# Shaping a nanobody against a LytTR domain

A methionine sits on a strand of this target, offering a flexible, greasy side chain to the binder, with several phenylalanines nearby in the following loop and helix. The target is a LytTR family transcriptional regulator DNA-binding domain-containing protein from Prevotellaceae, and the binder is a 119-residue nanobody.

Target sequence: MYRTCQCTTDDIVFVQADGNYSDVYLFNGKPHKMTFKLKFFEDAFLQLQYNFFIRVGKSLIVNKKYIYVINISTQELLLSGSRLSVEFKLRASKDALKELKDQI

Starting nanobody: QVQLVESGGGLVQAGGSLRLSCAASGYTSSINEMGWYRQAPGKERELVAGISVVINLPYYADSVKGRFTISRDNAKNTVYLQMNSLKPEDTAVYYCAAILRENLDTPYWGQGTQVTVSS

This is the structural model for those sequences.
Amino acid sequence: MYRTCQCTTDDIVFVQADGNYSDVYLFNGKPHKMTFKLKFFEDAFLQLQYNFFIRVGKSLIVNKKYIYVINISTQELLLSGSRLSVEFKLRASKDALKELKDQI
Amino acid sequence: QVQLVESGGGLVQAGGSLRLSCAASGYTSSINEMGWYRQAPGKERELVAGISVVINLPYYADSVKGRFTISRDNAKNTVYLQMNSLKPEDTAVYYCAAILRENLDTPYWGQGTQVTVSS
Repeated sequence: MYRTCQCTTDDIVFVQADGNYSDVYLFNGKPHKMTFKLKFFEDAFLQLQYNFFIRVGKSLIVNKKYIYVINISTQELLLSGSRLSVEFKLRASKDALKELKDQI
Repeated sequence: QVQLVESGGGLVQAGGSLRLSCAASGYTSSINEMGWYRQAPGKERELVAGISVVINLPYYADSVKGRFTISRDNAKNTVYLQMNSLKPEDTAVYYCAAILRENLDTPYWGQGTQVTVSS
């Protein structure tokens, strides 16, 4: 059991909406389901001294530190980095990806 | 199967400080989220501050932001609420809550601790 180690916000890769819950995906690929909706996380991240998290469409918040490829034509968002055990290929609308690209 | 014991409440003058503690015991390895709620007479219970246990990500209601700080001591399974610059409007019973991974719909509640802020 992981009793004394704490994850930091650098360990969070993205948050995905799941109805009344949210799935928080960490660097190791494991989701942690939380009872907070996506808006709760968006507001909590805004309270950080340094906020690297960006809302993408209705269902995603991503850590911009891990954005590797934005492919608008295929509607794909690839998250990767040396700290990640896995890569994440996410889908989002073309409009959401265009807006994301304008913000980074 | 989780027991929560709050402490640290009391009577304090406006502008003062209090530190609430919530010690969790029992099946604490399953705790997913912990938080502090408060309920004033005639009002609904409201979330004051919360923390994800796994991520250590704090959240605060707008009414307490900048004045209250939630923290957690993983080794002691204890959550703290440091309350600074207290106002009469902060007067309420403060409840600790824990949500377990296995049953996200049913929080465990402590008995509550009274905080009274006089002018």

All structures and binding outcomes here were computed, and none was checked by experiment. Residues are numbered sequentially along each chain, without an antibody numbering scheme. Each trial changed the best design so far, called the parent sequence, and every change was to the binder.

## 1. Y59W and L104I

Tyr59 in CDR2 rested on the target's helical Phe40, while Leu104 in CDR3 lay against target Tyr21, Lys33 and Thr35. The predicted verdict on Y59W with L104I was a loss. No reliable pose emerged, so the larger ring and the shifted branch point could not be judged separately.

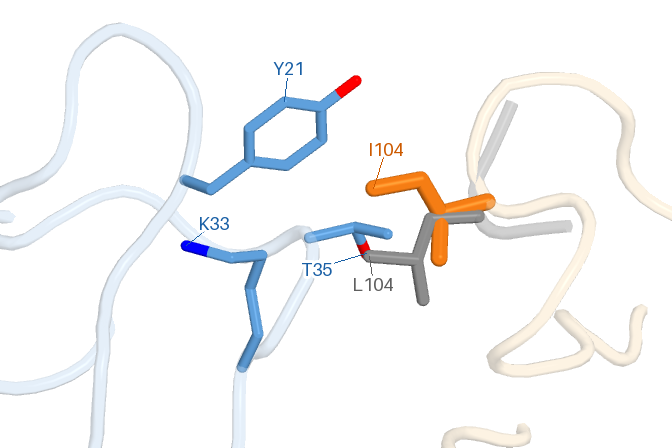
L104I near target Tyr21, Lys33 and Thr35, with the old side chain gray, the new one orange and target residues blue. Here and below, any dashes link polar atoms that lie close in one sampled model; the discussion ignores those that don't recur across predictions.

## 2. V54I and I55V

In CDR2, Val54 touched target His32, and Ile55 met target Ile12, Val24 and Met34, the strand methionine. With V54I and I55V installed, the nanobody was predicted to be an equivalent binder. Ile54 added Met34, while Val55 kept only Ile12. Gaining a carbon at one position may have offset losing one next door. The parent sequence stayed.

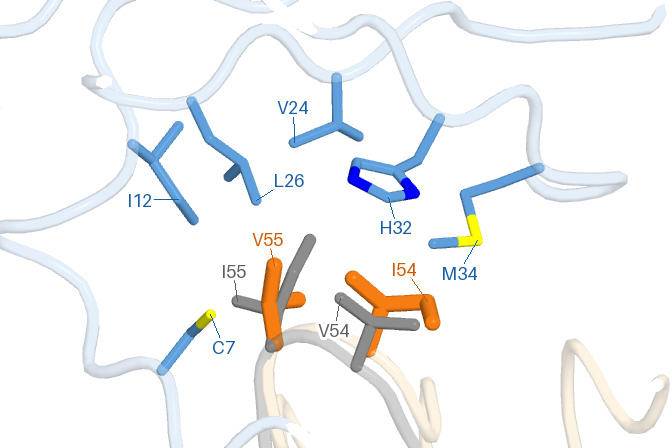
V54I and I55V near target Ile12, Val24, His32 and Met34.

## 3. S52K and L104Y

Ser52 in CDR2 sat against target Met34, and Leu104 against target Tyr21, Lys33 and Thr35. Carrying S52K and L104Y, the binder formed a far weaker modelled interaction than the parent sequence. It had no dependable pose. A charged lysine plausibly suited the greasy methionine poorly, though tyrosine's bulk could also have mattered.

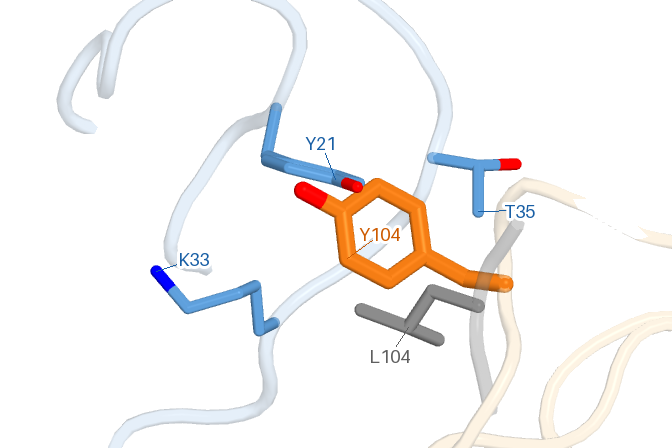
L104Y overlaid on the parent's pose, near target Tyr21, Lys33 and Thr35.

## 4. S52V and I55V

Ser52 reached only target Met34, while Ile55 touched target Ile12, Val24 and Met34. With S52V and I55V in place, predicted binding was far stronger, and this became the parent sequence.

Val52 nestled among target Met34, Phe36, Phe40 and Phe41, and Val55 now met Cys7, Thr8 and Ile12. Binder Asn32 also gained target Met34, and binder Leu57 gained target Thr9. Replacing a hydroxyl with a nonpolar branch probably suited the aromatic cluster, although the two changes shared the gain.

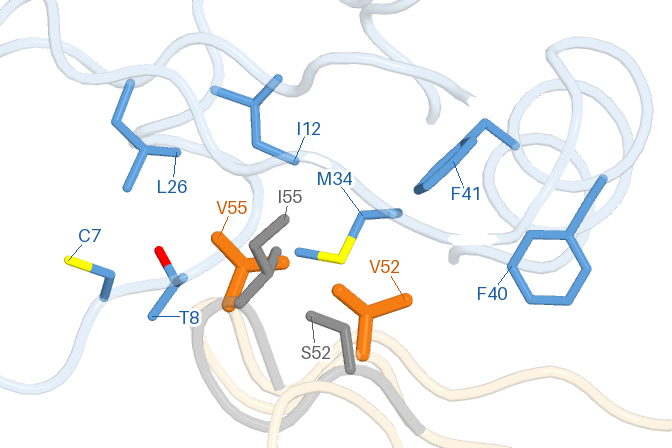
S52V and I55V near target Cys7, Thr8, Ile12, Met34, Phe40 and Phe41.

## 5. V55N and R101T

Val55 lay on target Cys7, Thr8 and Ile12, whereas Arg101 in CDR3 had no lasting contact. With V55N and R101T, the binder fell far below the parent sequence in the predictions. It docked differently, with Asn55 hydrogen-bonding to the backbone of target Lys64 and Ile67, and Thr101 grazing target Val69. A polar amide may have been unwelcome beside Ile12.

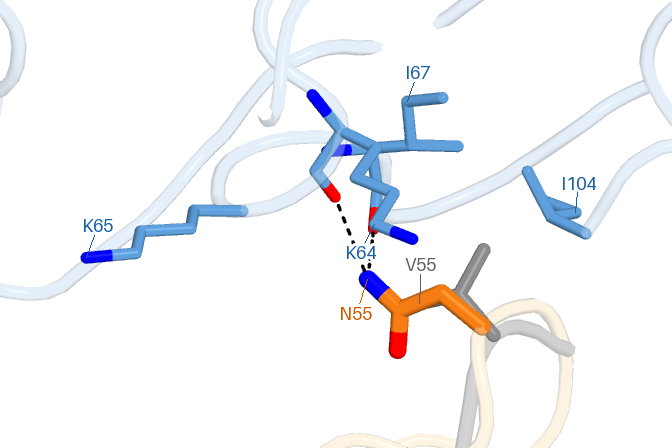
V55N near target Lys64, Lys65 and Ile67, with the parent overlaid on the variant's pose.

## 6. V54I and L100D

Val54 touched target His32, and Leu100 in CDR3 made no steady contact. With V54I and L100D adopted, the target was expected to be held more tightly, and both changes were carried forward.

Ile54 kept His32 and formed a backbone-to-backbone hydrogen bond with target Cys7, while framework Leu47 gained target Phe40. Binder Asn32 lost its bond to target Lys33, and binder Ile99 loosened from target Thr35. Asp100 stayed clear of the target. The loop may have seated better, but neither change was isolated.

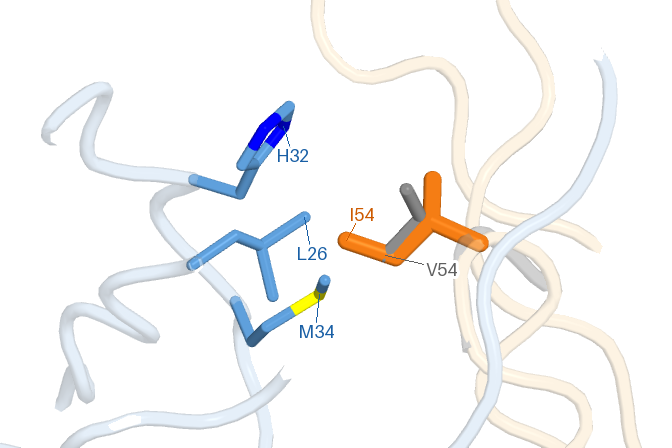
V54I near target Leu26, His32 and Met34.

## 7. V52S and I99V

Val52 lay among target Met34, Phe36, Phe40 and Phe41, while Ile99 in CDR3 brushed target Thr35. The computed verdict on V52S with I99V was a large loss.

Ser52 merely grazed Met34, and binder Leu47, Val55 and Leu57 each lost a contact, although Asn32 regained its hydrogen bond. Val99 brushed Thr35 as before, so the likelier cause was withdrawing nonpolar surface from the phenylalanines.

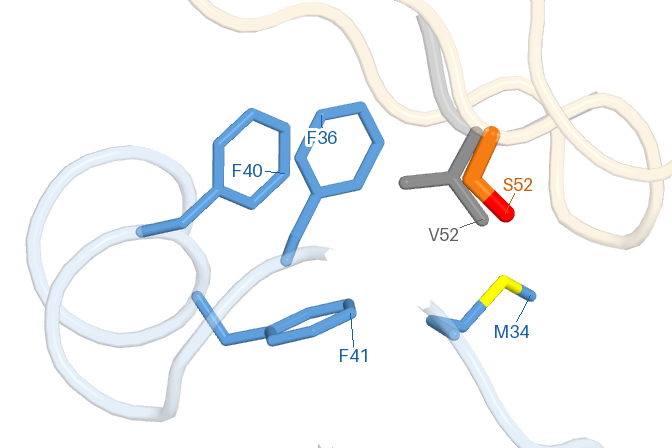
V52S near target Met34, Phe36, Phe40 and Phe41.

## 8. I54Y and L104I

Ile54 touched target His32 and bonded to the Cys7 backbone, while Leu104 met target Tyr21, Lys33 and Thr35. I54Y with L104I gave a far inferior predicted binder.

Both positions kept their partners, and Tyr54 added target Leu26 and Met34, but binder Val52 lost target Phe40. The ring may have nudged CDR2 out of place, though L104I had now appeared in two losses. Touching more residues did not ensure a better fit.

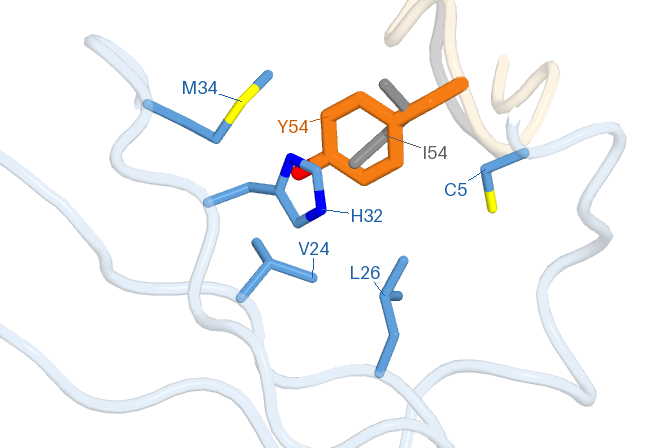
I54Y near target Leu26, His32 and Met34.

## 9. V52T and Y59N

Val52 met target Met34 and three phenylalanines, and Tyr59 covered target Phe40, Asp43 and Ala44. Carrying V52T and Y59N, the binder roughly matched the parent sequence in modelled binding, and neither change was kept.

Thr52, shaped much like valine, retained every partner except Phe40. Asn59 stayed on Phe40 and Ala44 and hydrogen-bonded to the Phe40 backbone. The backbones of binder Val53 and Ile54 gained bonds to target Gln6, perhaps offsetting lost contacts with target Gln47 and Leu48.

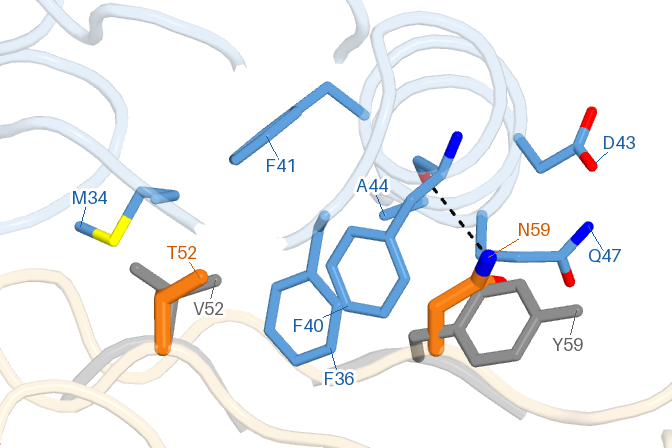
V52T and Y59N near target Met34, Phe36, Phe40, Phe41 and Ala44.

## 10. V55I and N56G

Val55 rested on target Cys7, Thr8 and Ile12, and its neighbor Asn56 skimmed Cys7. With V55I and N56G in place, predicted binding was far weaker, and no trustworthy pose was found. Isoleucine had been accommodated in the starting design, so glycine may have loosened the loop, or the extra carbon may no longer have fitted.

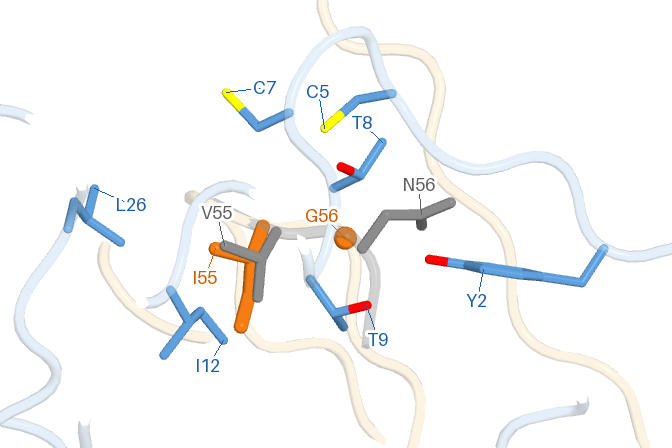
V55I and N56G near target Cys7, Thr8, Thr9 and Ile12.

## 11. E33D and I54L

Glu33 in CDR1 lay along target Met34, Thr35 and Phe36, hydrogen-bonding to both the side chain and backbone of Thr35. Ile54 met target His32 and Cys7. With E33D and I54L, the binder underperformed the parent sequence in the predictions.

Asp33 kept only Phe36, probably being one carbon too short for the Thr35 bonds. Leu54 touched target Leu26, His32 and Met34 but lost the Cys7 bond, while binder Val55 bonded to the target's Thr9 backbone.

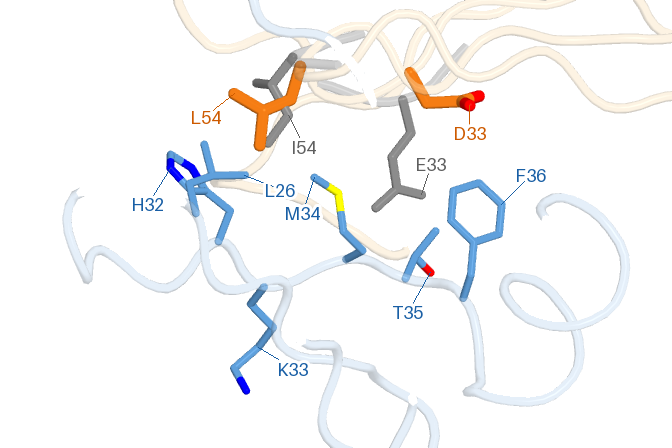
E33D and I54L near target Leu26, His32, Met34, Thr35 and Phe36.

## 12. V55H and L104A

Val55 sat on target Cys7, Thr8 and Ile12, and Leu104 on target Tyr21, Lys33 and Thr35. Under V55H and L104A, the expected hold on the target was far weaker.

The binder shifted, with His55 bonding to the backbone of target Lys64, Lys65 and Ile67, and Ala104 making no stable contact. Both polar replacements at position 55 had thus accompanied a different pose, suggesting that the original site preferred an aliphatic residue.

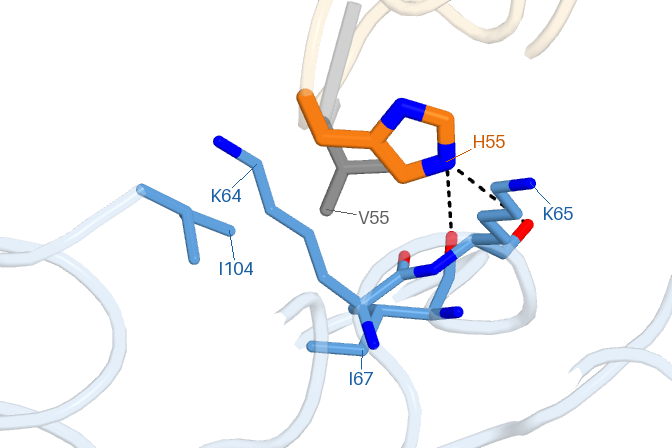
V55H near target Lys64, Lys65 and Ile67, with the parent overlaid on the variant's pose.

## 13. N32L and L104D

Asn32 in CDR1 touched target Met34, while Leu104 met target Tyr21, Lys33 and Thr35. The predicted verdict on N32L with L104D was a heavy loss, with no credible pose. Aspartate was probably a poor substitute for leucine against a tyrosine ring, even with a lysine nearby, but the share due to Leu32 was unknown.

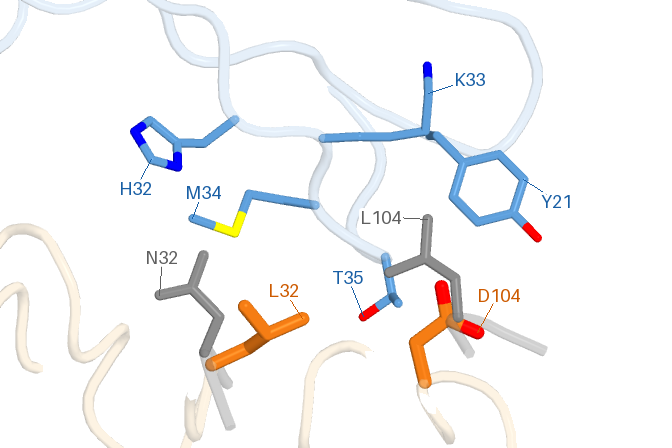
N32L and L104D near target Tyr21, Lys33, Met34 and Thr35.

## 14. M34Y and I99V

The binder's own Met34, in CDR1, had no persistent target contact, and Ile99 grazed target Thr35. With M34Y and I99V installed, the nanobody was predicted to be a superior binder and became the parent sequence.

Val99 settled against Thr35, and Tyr34 brushed target Phe36. The pair may have allowed a closer approach to this loop, though such small contact changes explained little. The gain also suggested that V52S had driven the loss in trial 7.

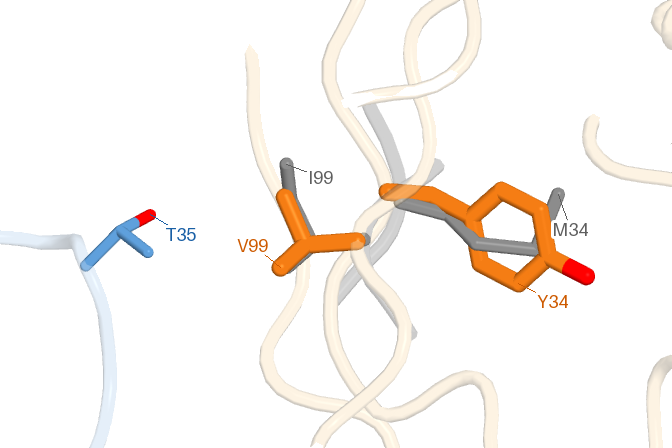
Binder changes M34Y and I99V near target Thr35.

## 15. N32S and E33L

Asn32 leaned on target Met34, and Glu33 ran along target Met34 to Phe36, bonding to Thr35. Carrying N32S and E33L, the binder formed a far weaker computed interaction.

Ser32 hardly reached Met34, and Leu33 kept only Phe36, which binder Val52 lost and binder Leu47 gained. Leucine's side chain cannot hydrogen-bond, so losing the link to Thr35 probably contributed.

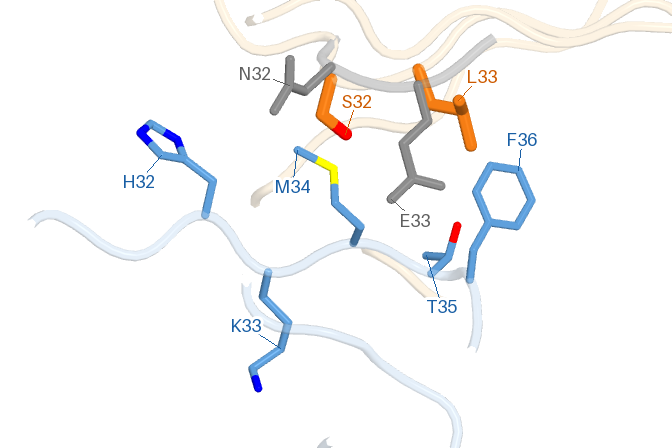
N32S and E33L near target Met34, Thr35 and Phe36.

## 16. N32S and I54G

Asn32 rested on target Met34, while Ile54 now only skimmed target Cys7, Leu26 and His32. With N32S and I54G in place, predicted binding was much weaker. Ser32 grazed Met34, and Gly54 grazed only Cys7. Both changes removed bulk, and glycine may also have made CDR2 too flexible.

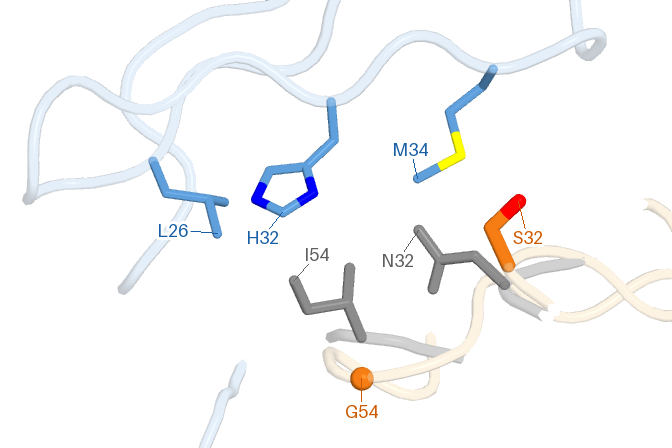
N32S and I54G near target Leu26, His32 and Met34.

## 17. V52M and L57N

Val52 lay among target Met34, Phe36, Phe40 and Phe41, and Leu57 in CDR2 covered target Thr9, Phe41, Ala44 and Phe45. With V52M and L57N, the binder ranked far behind the parent sequence in the predictions and lacked a convincing pose. Methionine may have been too long, or asparagine too polar for the greasy helix face.

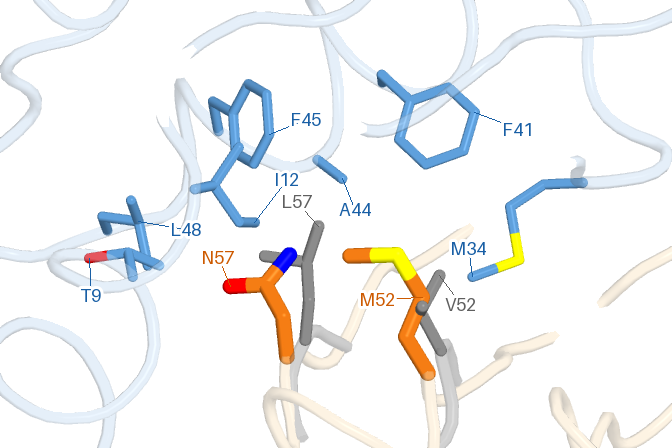
V52M and L57N near target Met34, Phe41, Ala44 and Phe45.

## 18. E33M and Y34W

Glu33 spanned target Met34 to Phe36 and bonded to Thr35, while binder Tyr34 brushed Phe36. With E33M and Y34W adopted, the target was expected to be held more weakly.

Met33 preserved the packing but not the hydrogen bonds, and Trp34 found no steady partner. Binder Asn32 traded target Met34 for a bond to the Lys33 backbone. Taken with Asp33 and Leu33, this suggested that position 33 needed both glutamate's reach and its polar tip.

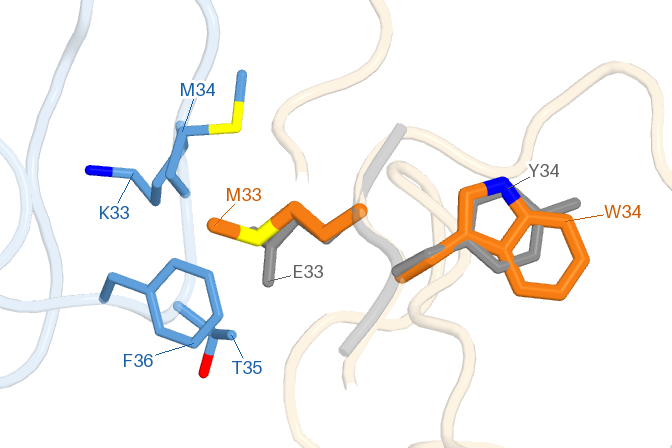
E33M and Y34W near target Met34, Thr35 and Phe36.

## 19. I54S and L104W

Ile54 lightly touched target Cys7, Leu26 and His32, and Leu104 met target Tyr21, Lys33 and Thr35. The modelled verdict on I54S with L104W was a large loss.

Ser54 skimmed target Cys7 and Met34, and Trp104 lost Thr35. Binder Asp105 also lost its hydrogen bond to Tyr21, and binder Asn32 left Met34. The bulky indole may have displaced its neighbor, although serine could have contributed to the decline.

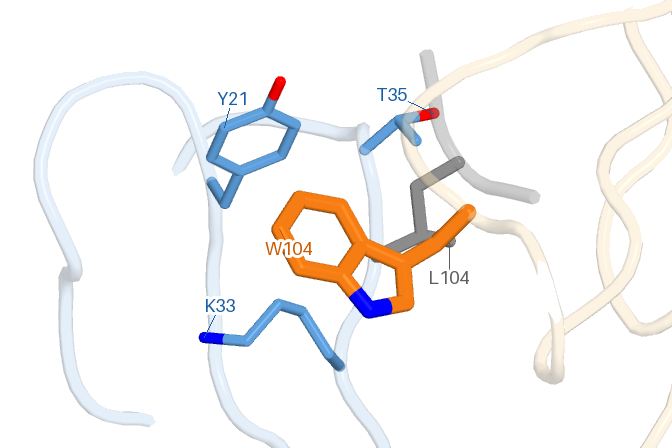
L104W near target Tyr21, Lys33 and Thr35.

## The resulting design and what the target wants

The best design came from trial 14 and carried M34Y, S52V, V54I, I55V, I99V and L100D. Its interface was confidently modelled, and its predicted binding was far better than that of the starting nanobody.

Final nanobody: QVQLVESGGGLVQAGGSLRLSCAASGYTSSINEYGWYRQAPGKERELVAGIVVIVNLPYYADSVKGRFTISRDNAKNTVYLQMNSLKPEDTAVYYCAAVDRENLDTPYWGQGTQVTVSS

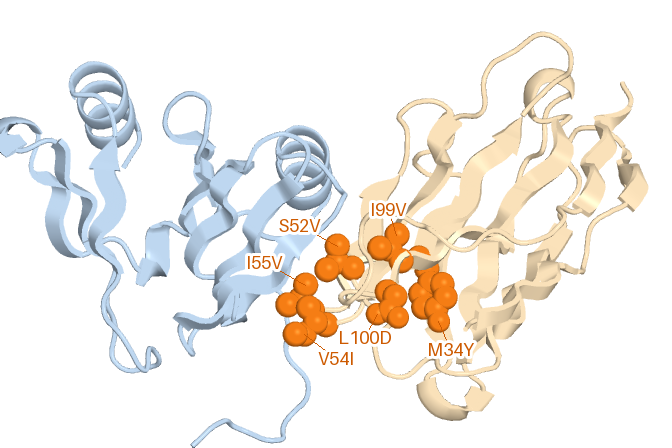
The whole final complex, with the target pale blue, the binder pale orange and side chains that differ from the start as orange spheres.

The predictions favored a compact, nonpolar CDR2. Binder position 52 suited a small branched residue against target Met34, Phe36, Phe40 and Phe41, with valine in the best design and threonine tolerated alongside Y59N. Val55 fitted beside target Ile12, Leu57 covered the helix, and Ile54 sat at the edge. Position 59 could meet target Phe40 with tyrosine or, in that same pairing, asparagine.

Around this core, they favored binder Glu33 for its bonds to target Thr35, Asn32 against target Met34, and Tyr34 paired with Val99. In CDR3, Leu104 packed on target Tyr21, Lys33 and Thr35 while Asp105 bonded to Tyr21.

The changes to avoid were serine or long side chains at 52, polar residues at 55, very small or aromatic residues at 54, and replacements of Asn32, Glu33 or Leu104. Because every trial paired two changes, these preferences remain inferences from the predictions.